Designing a minibinder for General stress protein 16O

The target is General stress protein 16O from Chloroflexota, or possibly one domain of it: MAIPFDRLRQALEEERARLKEELARLDARAPEGIGYHDHMADDATDVLDQTTRAALRRHLEIRLQEVEAAIQRMEEGTYGICQACGRPIDIARLKAIPFAALCLECQSKRERG

The starting binder is: QSFYEDFLDEMMKYLFSEKNQEKVRKAFLKALKENKFSDLSYYADELKIADYLVEEGGISDNLADDFAYVFFRYLLEENQ

In silico complex, binder last:
């Protein structure tokens, strides 16, 4: 493997910190309620923000779990092993998506959605 | 920086056969037009573009998530 994993760990730690910061930012905002209708001309933008805030929080929580699991796999010595097929995950994929748990083939085979 | 470009090239080849490339391109352009990626945090925009890639581009949720994640990190680096 030509690229050291220390950069991947740093990327994971930075993503974890950013995710925690975003979750704290969402928690610091008073809940406005998802059903709030904006009286402004930008209803689509404001409605999307309210709906997106609920979906965003769930997205951030899932992403944080993925990042923390990837860090744990580094500590256990299993980082970079596809959780579905057991083959190594390509280094290019790990550099782009450090929290990846599946190789690209297994990721693409989960097309049932 | 070249990592993201190399990976995006590979993802485009894998995810977007010649048959699907126009569908995905249209979905991406529509997402850009409708959602105005103006936030400093791209997590919300990432989620929205991934949804458009699934609904309009016809690719799996997991691959759409991969593309949206990498693409916005690429945009952040190119615009910073």
């Amino acid at each position: 493997m030509a690229i050291p994993f220390d950069r991947l760990r740093q990327a994971l730690e930075e993503e974890r910190a950013r995710l925690k910061e975003e979750l704290a930012r969402l928690d610091a905002r008073a809940p406005e309620g998802i059903g709030y209708h904006d009286h402004m001309a930008d209803d689509a933008t404001d409605v999307l923000d309210q709906t997106t805030r609920a979906a965003l929080r769930r997205h951030l929580e899932i992403r944080l779990q993925e990042v923390e699991a990837a860090i744990q796999r580094m500590e256990e010595g299993t980082y970079g092993i596809c959780q579905a097929c057991g083959r190594p995950i390509d280094i290019a994929r790990l550099k782009a998506i450090p929290f990846a748990a599946l190789c690209l083939e297994c990721q693409s085979k989960r097309e049932r959605g | 920086q070249s990592f993201y470009e190399d990976f995006l090239d590979e993802m485009m080849k894998y995810l977007f056969s010649e048959k699907n490339q126009e569908k995905v391109r249209k979905a991406f352009l529509k997402a850009l037009k409708e959602n105005k990626f103006s936030d400093l945090s791209y997590y919300a925009d990432e989620l929205k573009i991934a949804d458009y890639l699934v609904e309009e581009g016809g690719i799996s949720d997991n691959l759409a998530d991969d593309f949206a994640y990498v693409f916005f990190r690429y945009l952040l680096e190119e615009n910073q």

All structures and binding effects here are computational predictions, with no experimental measurements behind them.

1. With the starting binder as the reference, what does F3V+S60F+N62E+R73P do? Predicted affinity is far lower, and the variant has no reliable pose. In the reference, binder S60 rests against target E111, and binder R73 forms a salt bridge with target E15. Proline cannot make that bridge and may disrupt helix 4, though any of the mutations could share the blame.

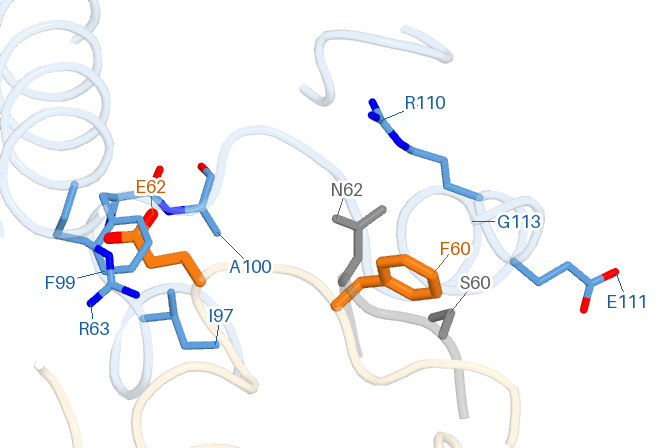
S60F and N62E, laid onto the reference pose, are shown with target R63, R110 and E111, with old side chains gray, new ones orange and target residues blue. Only one of the repeated predictions is pictured each time, with dashes for its possible hydrogen bonds; some don't hold up in repeat predictions, and the text doesn't count them.

2. How does Y69M, in helix 4, fare? It ranks worse. Binder Y69 lies against target R63, I97 and F99, whereas with methionine the binder cannot be placed with confidence. A flexible chain probably covers this largely greasy patch less well than a broad, rigid ring.

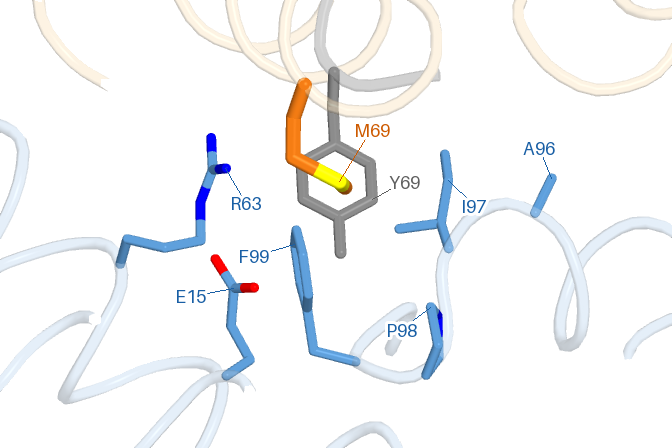
Y69M is shown with target R63, I97, P98 and F99.

3. What happens with K13P, in helix 1? Predicted affinity is about the same, so the reference stays. Binder K13 has no lasting contact with the target, and the proline only grazes target L104. Proline often disturbs helices, but this position appears to tolerate it.

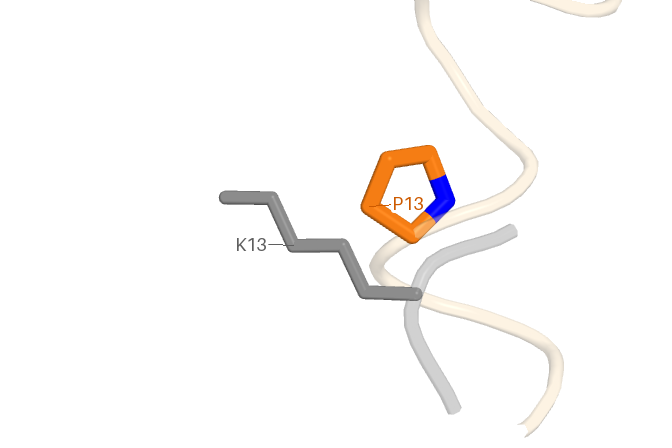
K13P is shown with the old binder laid onto the new pose and no target residue near enough to draw.

4. Where does E46K+Y69F rank? Below the reference, and without a dependable pose. Binder E46 forms a salt bridge with target R63, which a lysine would be expected to repel. Phenylalanine keeps the ring of binder Y69 but drops its hydroxyl, and the cost of that cannot be separated from the charge reversal.

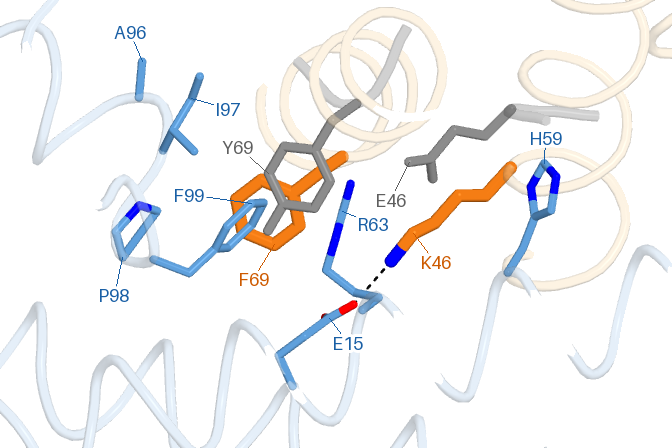
Y69F and E46K are shown with target H59, R63, I97 and F99.

5. Does F3Q+A44Q change the prediction? Hardly: it ranks about level and is not kept. Binder position 3 has no persistent target contact with either side chain. In helix 3, binder A44 brushes target T52 and L56, and glutamine brushes only L56, leaving the interface much as it was.

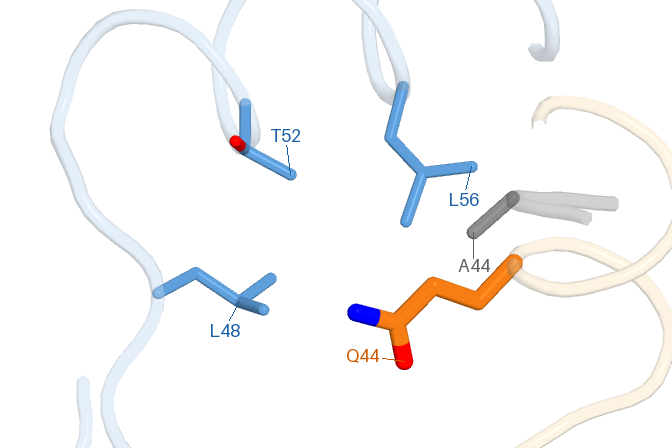
A44Q is shown with target L48, T52 and L56.

6. What about D39K+A44L+N62G+L76R? It outperforms the reference in silico and takes its place. Binder L44 now packs against target T52, and the backbone of binder G62 hydrogen-bonds to target Q107. Binder R76 forms a salt bridge with target E15 and lies against target R18, despite their shared charge. Binder R73 leaves E15 and hydrogen-bonds to the backbone of target K95 and A96, while binder E46 gains a hydrogen bond to target H59. Binder K39 makes no steady contact. The arginines seem to divide the work usefully, but no single mutation can be credited.

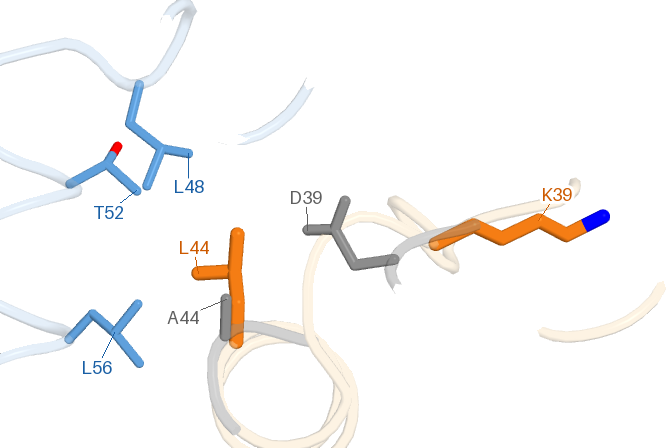
A44L and D39K are shown with target L48, T52 and L56.

7. How does L47S+G62A compare with this new reference? Predicted affinity is lower. Binder A62 keeps the backbone hydrogen bond to target Q107 and adds packing there. In helix 3, binder L47 rests on target A55, whereas serine lies against target H59, and binder R76 also loses its packing on target R18. Giving up the leucine's nonpolar surface is a plausible cost, though it is not tested alone.

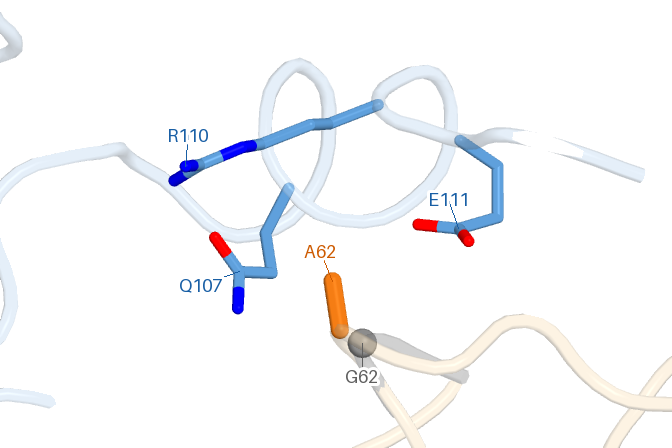
G62A is shown with target Q107, R110 and E111.

8. What comes of L40I+Y43T+L47Q+G62Y? The variant underperforms in silico. Binder Y43 hydrogen-bonds to target E15 and covers target L19, E22 and L60, while threonine reaches just H59 and L60. Binder Q47 only skims target A55 and L56, and binder I40 loses the leucine's contact with target A44 and V47. Binder Y62 meets target R110, replacing the backbone bond to Q107. Thinner nonpolar packing may explain the result.

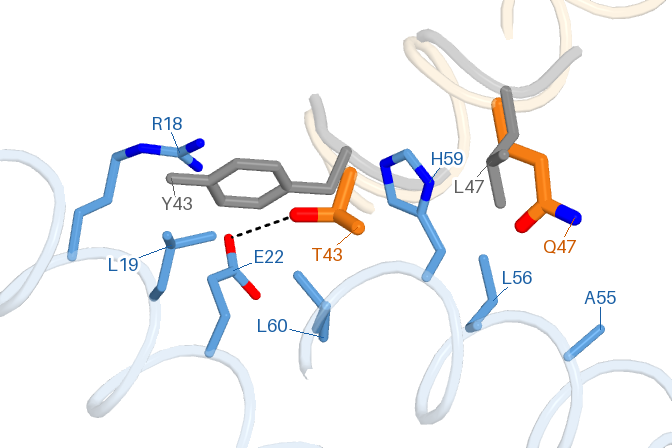
Y43T and L47Q are shown with target L19, E22, A55, L56, H59 and L60.

9. How does E46N perform? It ranks worse. Binder E46 both hydrogen-bonds to target H59 and pairs with target R63, but the shorter, neutral asparagine scarcely reaches H59. Binder Y69 also loses contact with R63, and binder L44 with target T52. Glutamate's length and charge probably both suit this basic patch.

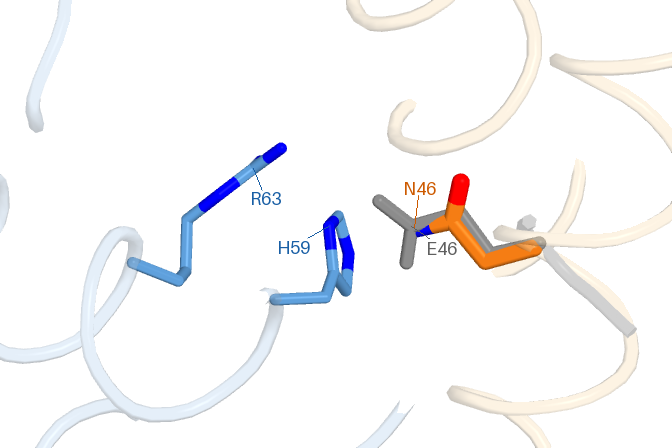
E46N is shown with target H59 and R63.

10. What is the effect of Y43N+L47Q+D61P+D66N? Predicted affinity is lower. Binder N43 hydrogen-bonds to target R18 but gives up the tyrosine's packing, and binder Q47 makes only glancing contacts. Binder P61 loses the aspartate's contact with target R112. Binder N66 hydrogen-bonds to target R63, in place of the aspartate's salt bridge to R93 and hydrogen bond to Q107. Helix 1 gains contacts around target A96 and I97, apparently too little to offset these losses.

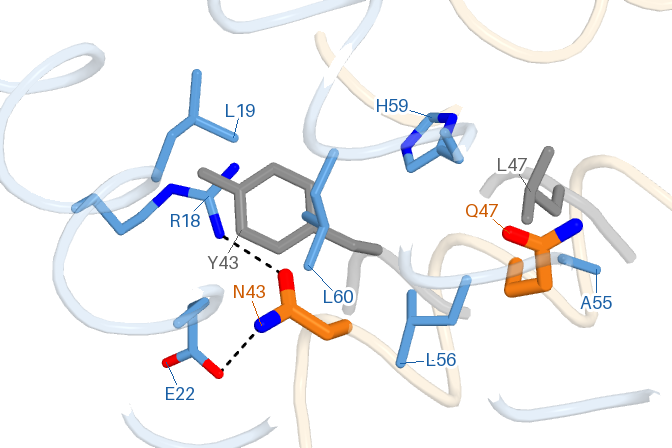
Y43N and L47Q are shown with target R18, L19, E22, A55, L56 and L60.

11. How does Y43K do on its own? It underperforms the reference in silico. Binder K43 still lies against target E22 and L60, but the tyrosine's hydrogen bond to target E15 and packing on L19 are gone. Although acidic residues are nearby, no salt bridge forms. A charged tip may be a poor match for a site lined with leucines.

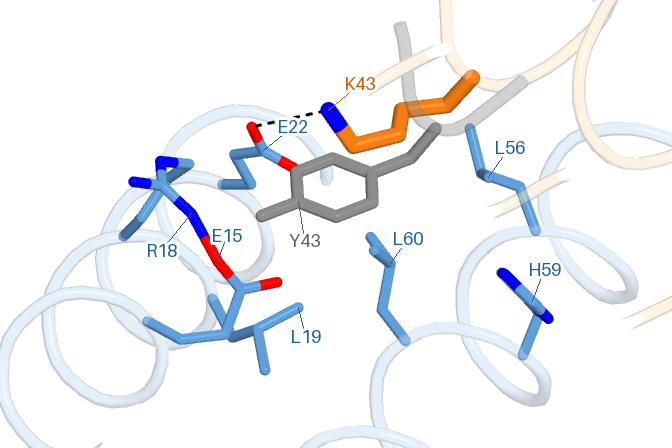
Y43K is shown with target E15, L19, E22 and L60.

12. What does R73K+R76E do in helix 4? It ranks worse. Binder K73 takes over the salt bridge to target E15, abandoning the arginine's hydrogen bonds to the backbone of target K95 and A96 and its packing on P98. Binder E76 finds no stable partner, even with target R18 nearby. A lone lysine seems unable to do both arginines' jobs.

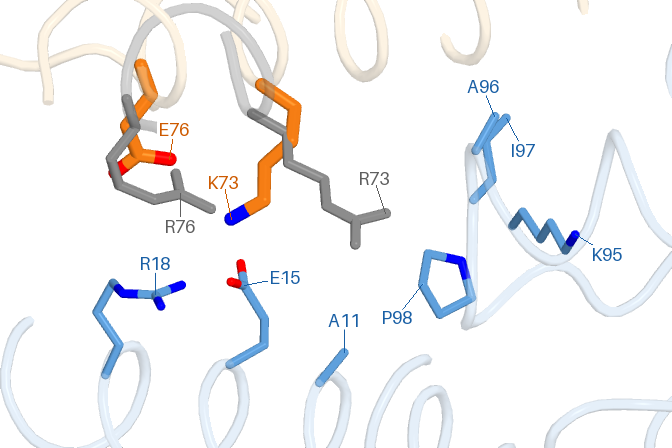
R73K and R76E are shown with target E15, R18, K95, A96 and P98.

13. How does K13P+Y14L turn out? Predicted affinity is higher, and this becomes the reference. Binder P13 has no steady target contact. Binder Y14 grazes target D90 and L104, whereas leucine grazes A92, and binder Y69 gains packing on target P98. Since K13P alone made little difference to the starting binder, Y14L or the pairing is the likelier cause, but such light contacts do not explain the gain well.

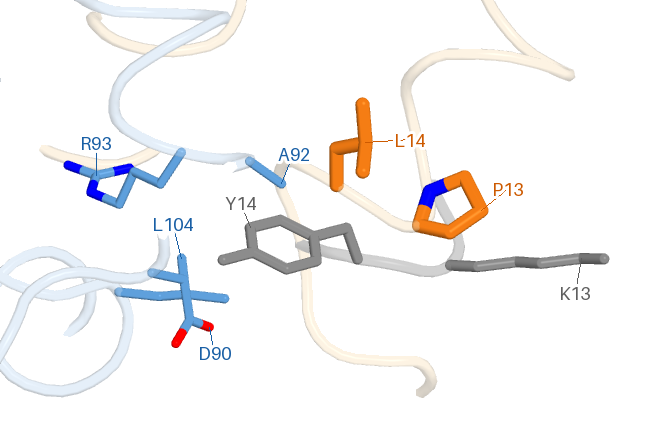
Y14L and K13P are shown with target D90, A92, R93 and L104.

14. What follows from Y43P, at the start of helix 3? It outperforms the reference in silico and is carried forward. The pose shifts, with binder P43 packing against target E22, L56 and L60 and no longer reaching E15 or L19. Binder L14 now rests on target A92 and makes a backbone hydrogen bond to R93, and binder L15 meets target I97. Losses include the salt bridge from binder E46 to target R63. Proline is compact, nonpolar and comfortable in a helix's first turn, so it may allow a closer fit that threonine, asparagine and lysine do not.

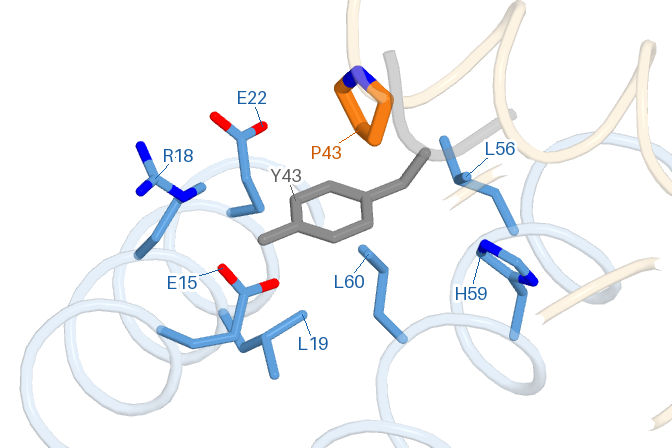
Y43P is shown with target E15, L19, E22, L56 and L60.

15. Where does L14K+L47G+L63M+D66E land? It ranks far worse. Binder K14 moves to target A96, losing the leucine's contacts with A92 and R93, and binder G47 loses the packing on target A55, L56 and H59. Binder M63 only brushes the target, where leucine lay against Q107 and E111. Binder E66 forms a salt bridge with target R93 instead of R63. Removing leucines across the interface probably does much of the damage, though the shares are unknown.

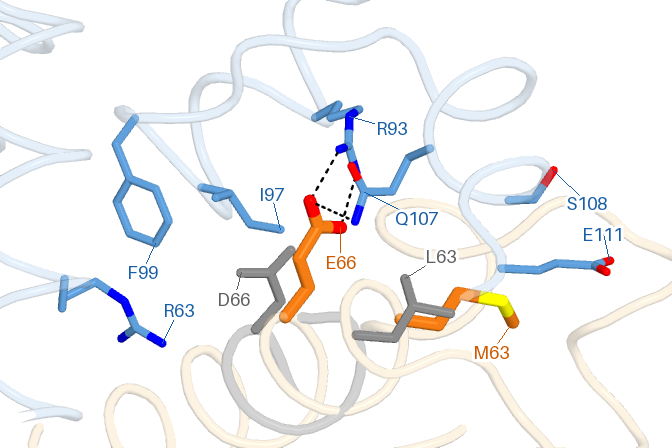
D66E and L63M are shown with target R63, R93, I97, Q107 and E111.

16. What does L15R bring to helix 1? Predicted affinity is lower. Binder L15 packs against target I97, while arginine merely skims target A92, A96 and L104. Neighboring binder L14 also loses its contacts with target A92 and R93. This nonpolar patch likely offers nothing to compensate a charged side chain.

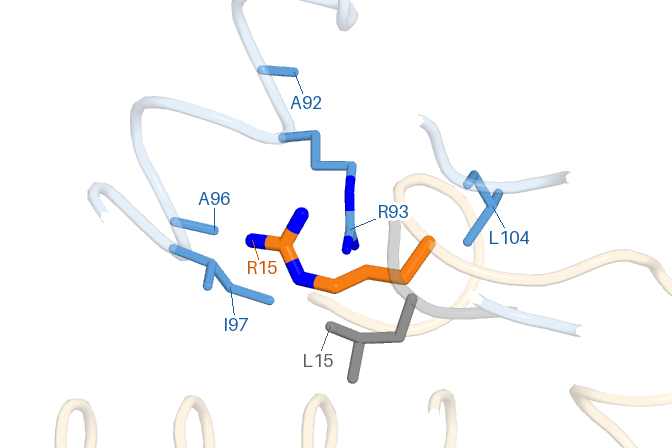
L15R is shown with target A92, A96, I97 and L104.

17. How does Y42S fare, in the loop before helix 3? It underperforms in silico. Binder Y42 lies across target R18 and E22, and serine keeps neither contact. Binder P43 also comes away from target L56 and L60, and binder E46 loses its hydrogen bond to target H59. The ring may help seat this end of the helix.

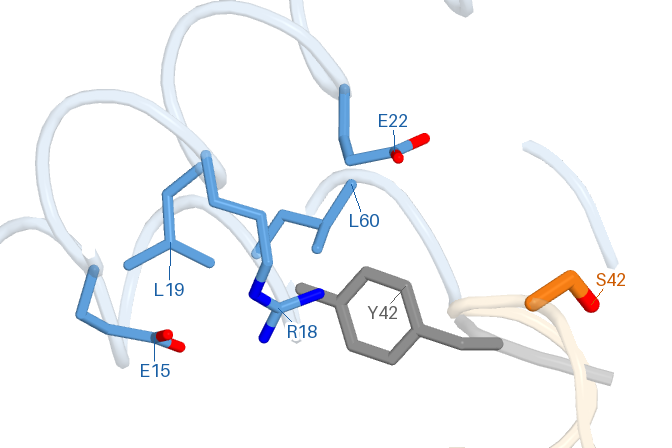
Y42S is shown with target R18, L19, E22 and L60.

The best design is variant 14, which carries K13P+Y14L+D39K+Y43P+A44L+N62G+L76R. It ranks far better than the start, and its interface is predicted with confidence.

Its sequence is: QSFYEDFLDEMMPLLFSEKNQEKVRKAFLKALKENKFSKLSYPLDELKIADYLVEEGGISDGLADDFAYVFFRYLREENQ

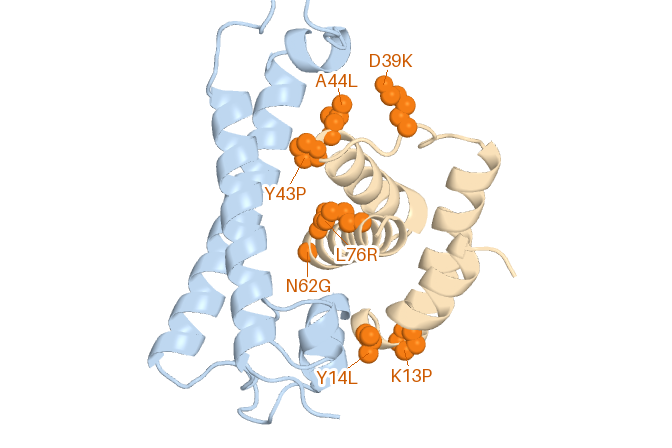
The final complex is shown with the target pale blue, the binder pale orange and side chains that differ from the start as orange spheres.

The predictions favor nonpolar side chains on two parts of this target. Around target A55, L56 and L60, they favor binder P43 and L47, with the ring of binder Y42 alongside on target R18 and E22. Around target A92 and I97 to F99, they favor binder L14, L15 and the aromatic Y69. Binder V70 adds packing on target I97, and binder L63 on target Q107 and E111.

For the polar contacts, the predictions favor acidic binder residues, E46 and D66, facing target H59 and R63. They also favor arginines at binder positions 73 and 76, the first bonding to the backbone of target K95 and A96 and the second pairing with target E15. The support for L47, L63, D66 and the arginines comes from combined mutations, so it is less certain.

The predictions argue against charge at binder position 15, lysine or small polar residues at 43, and giving up the ring at 42 or 69 or the glutamate at 46. Small or polar replacements for binder L47 also appear only in lower-ranked variants. Proline depends on its location: it is favored at the start of helix 3 and tolerated at binder position 13, but is suspect in helix 4.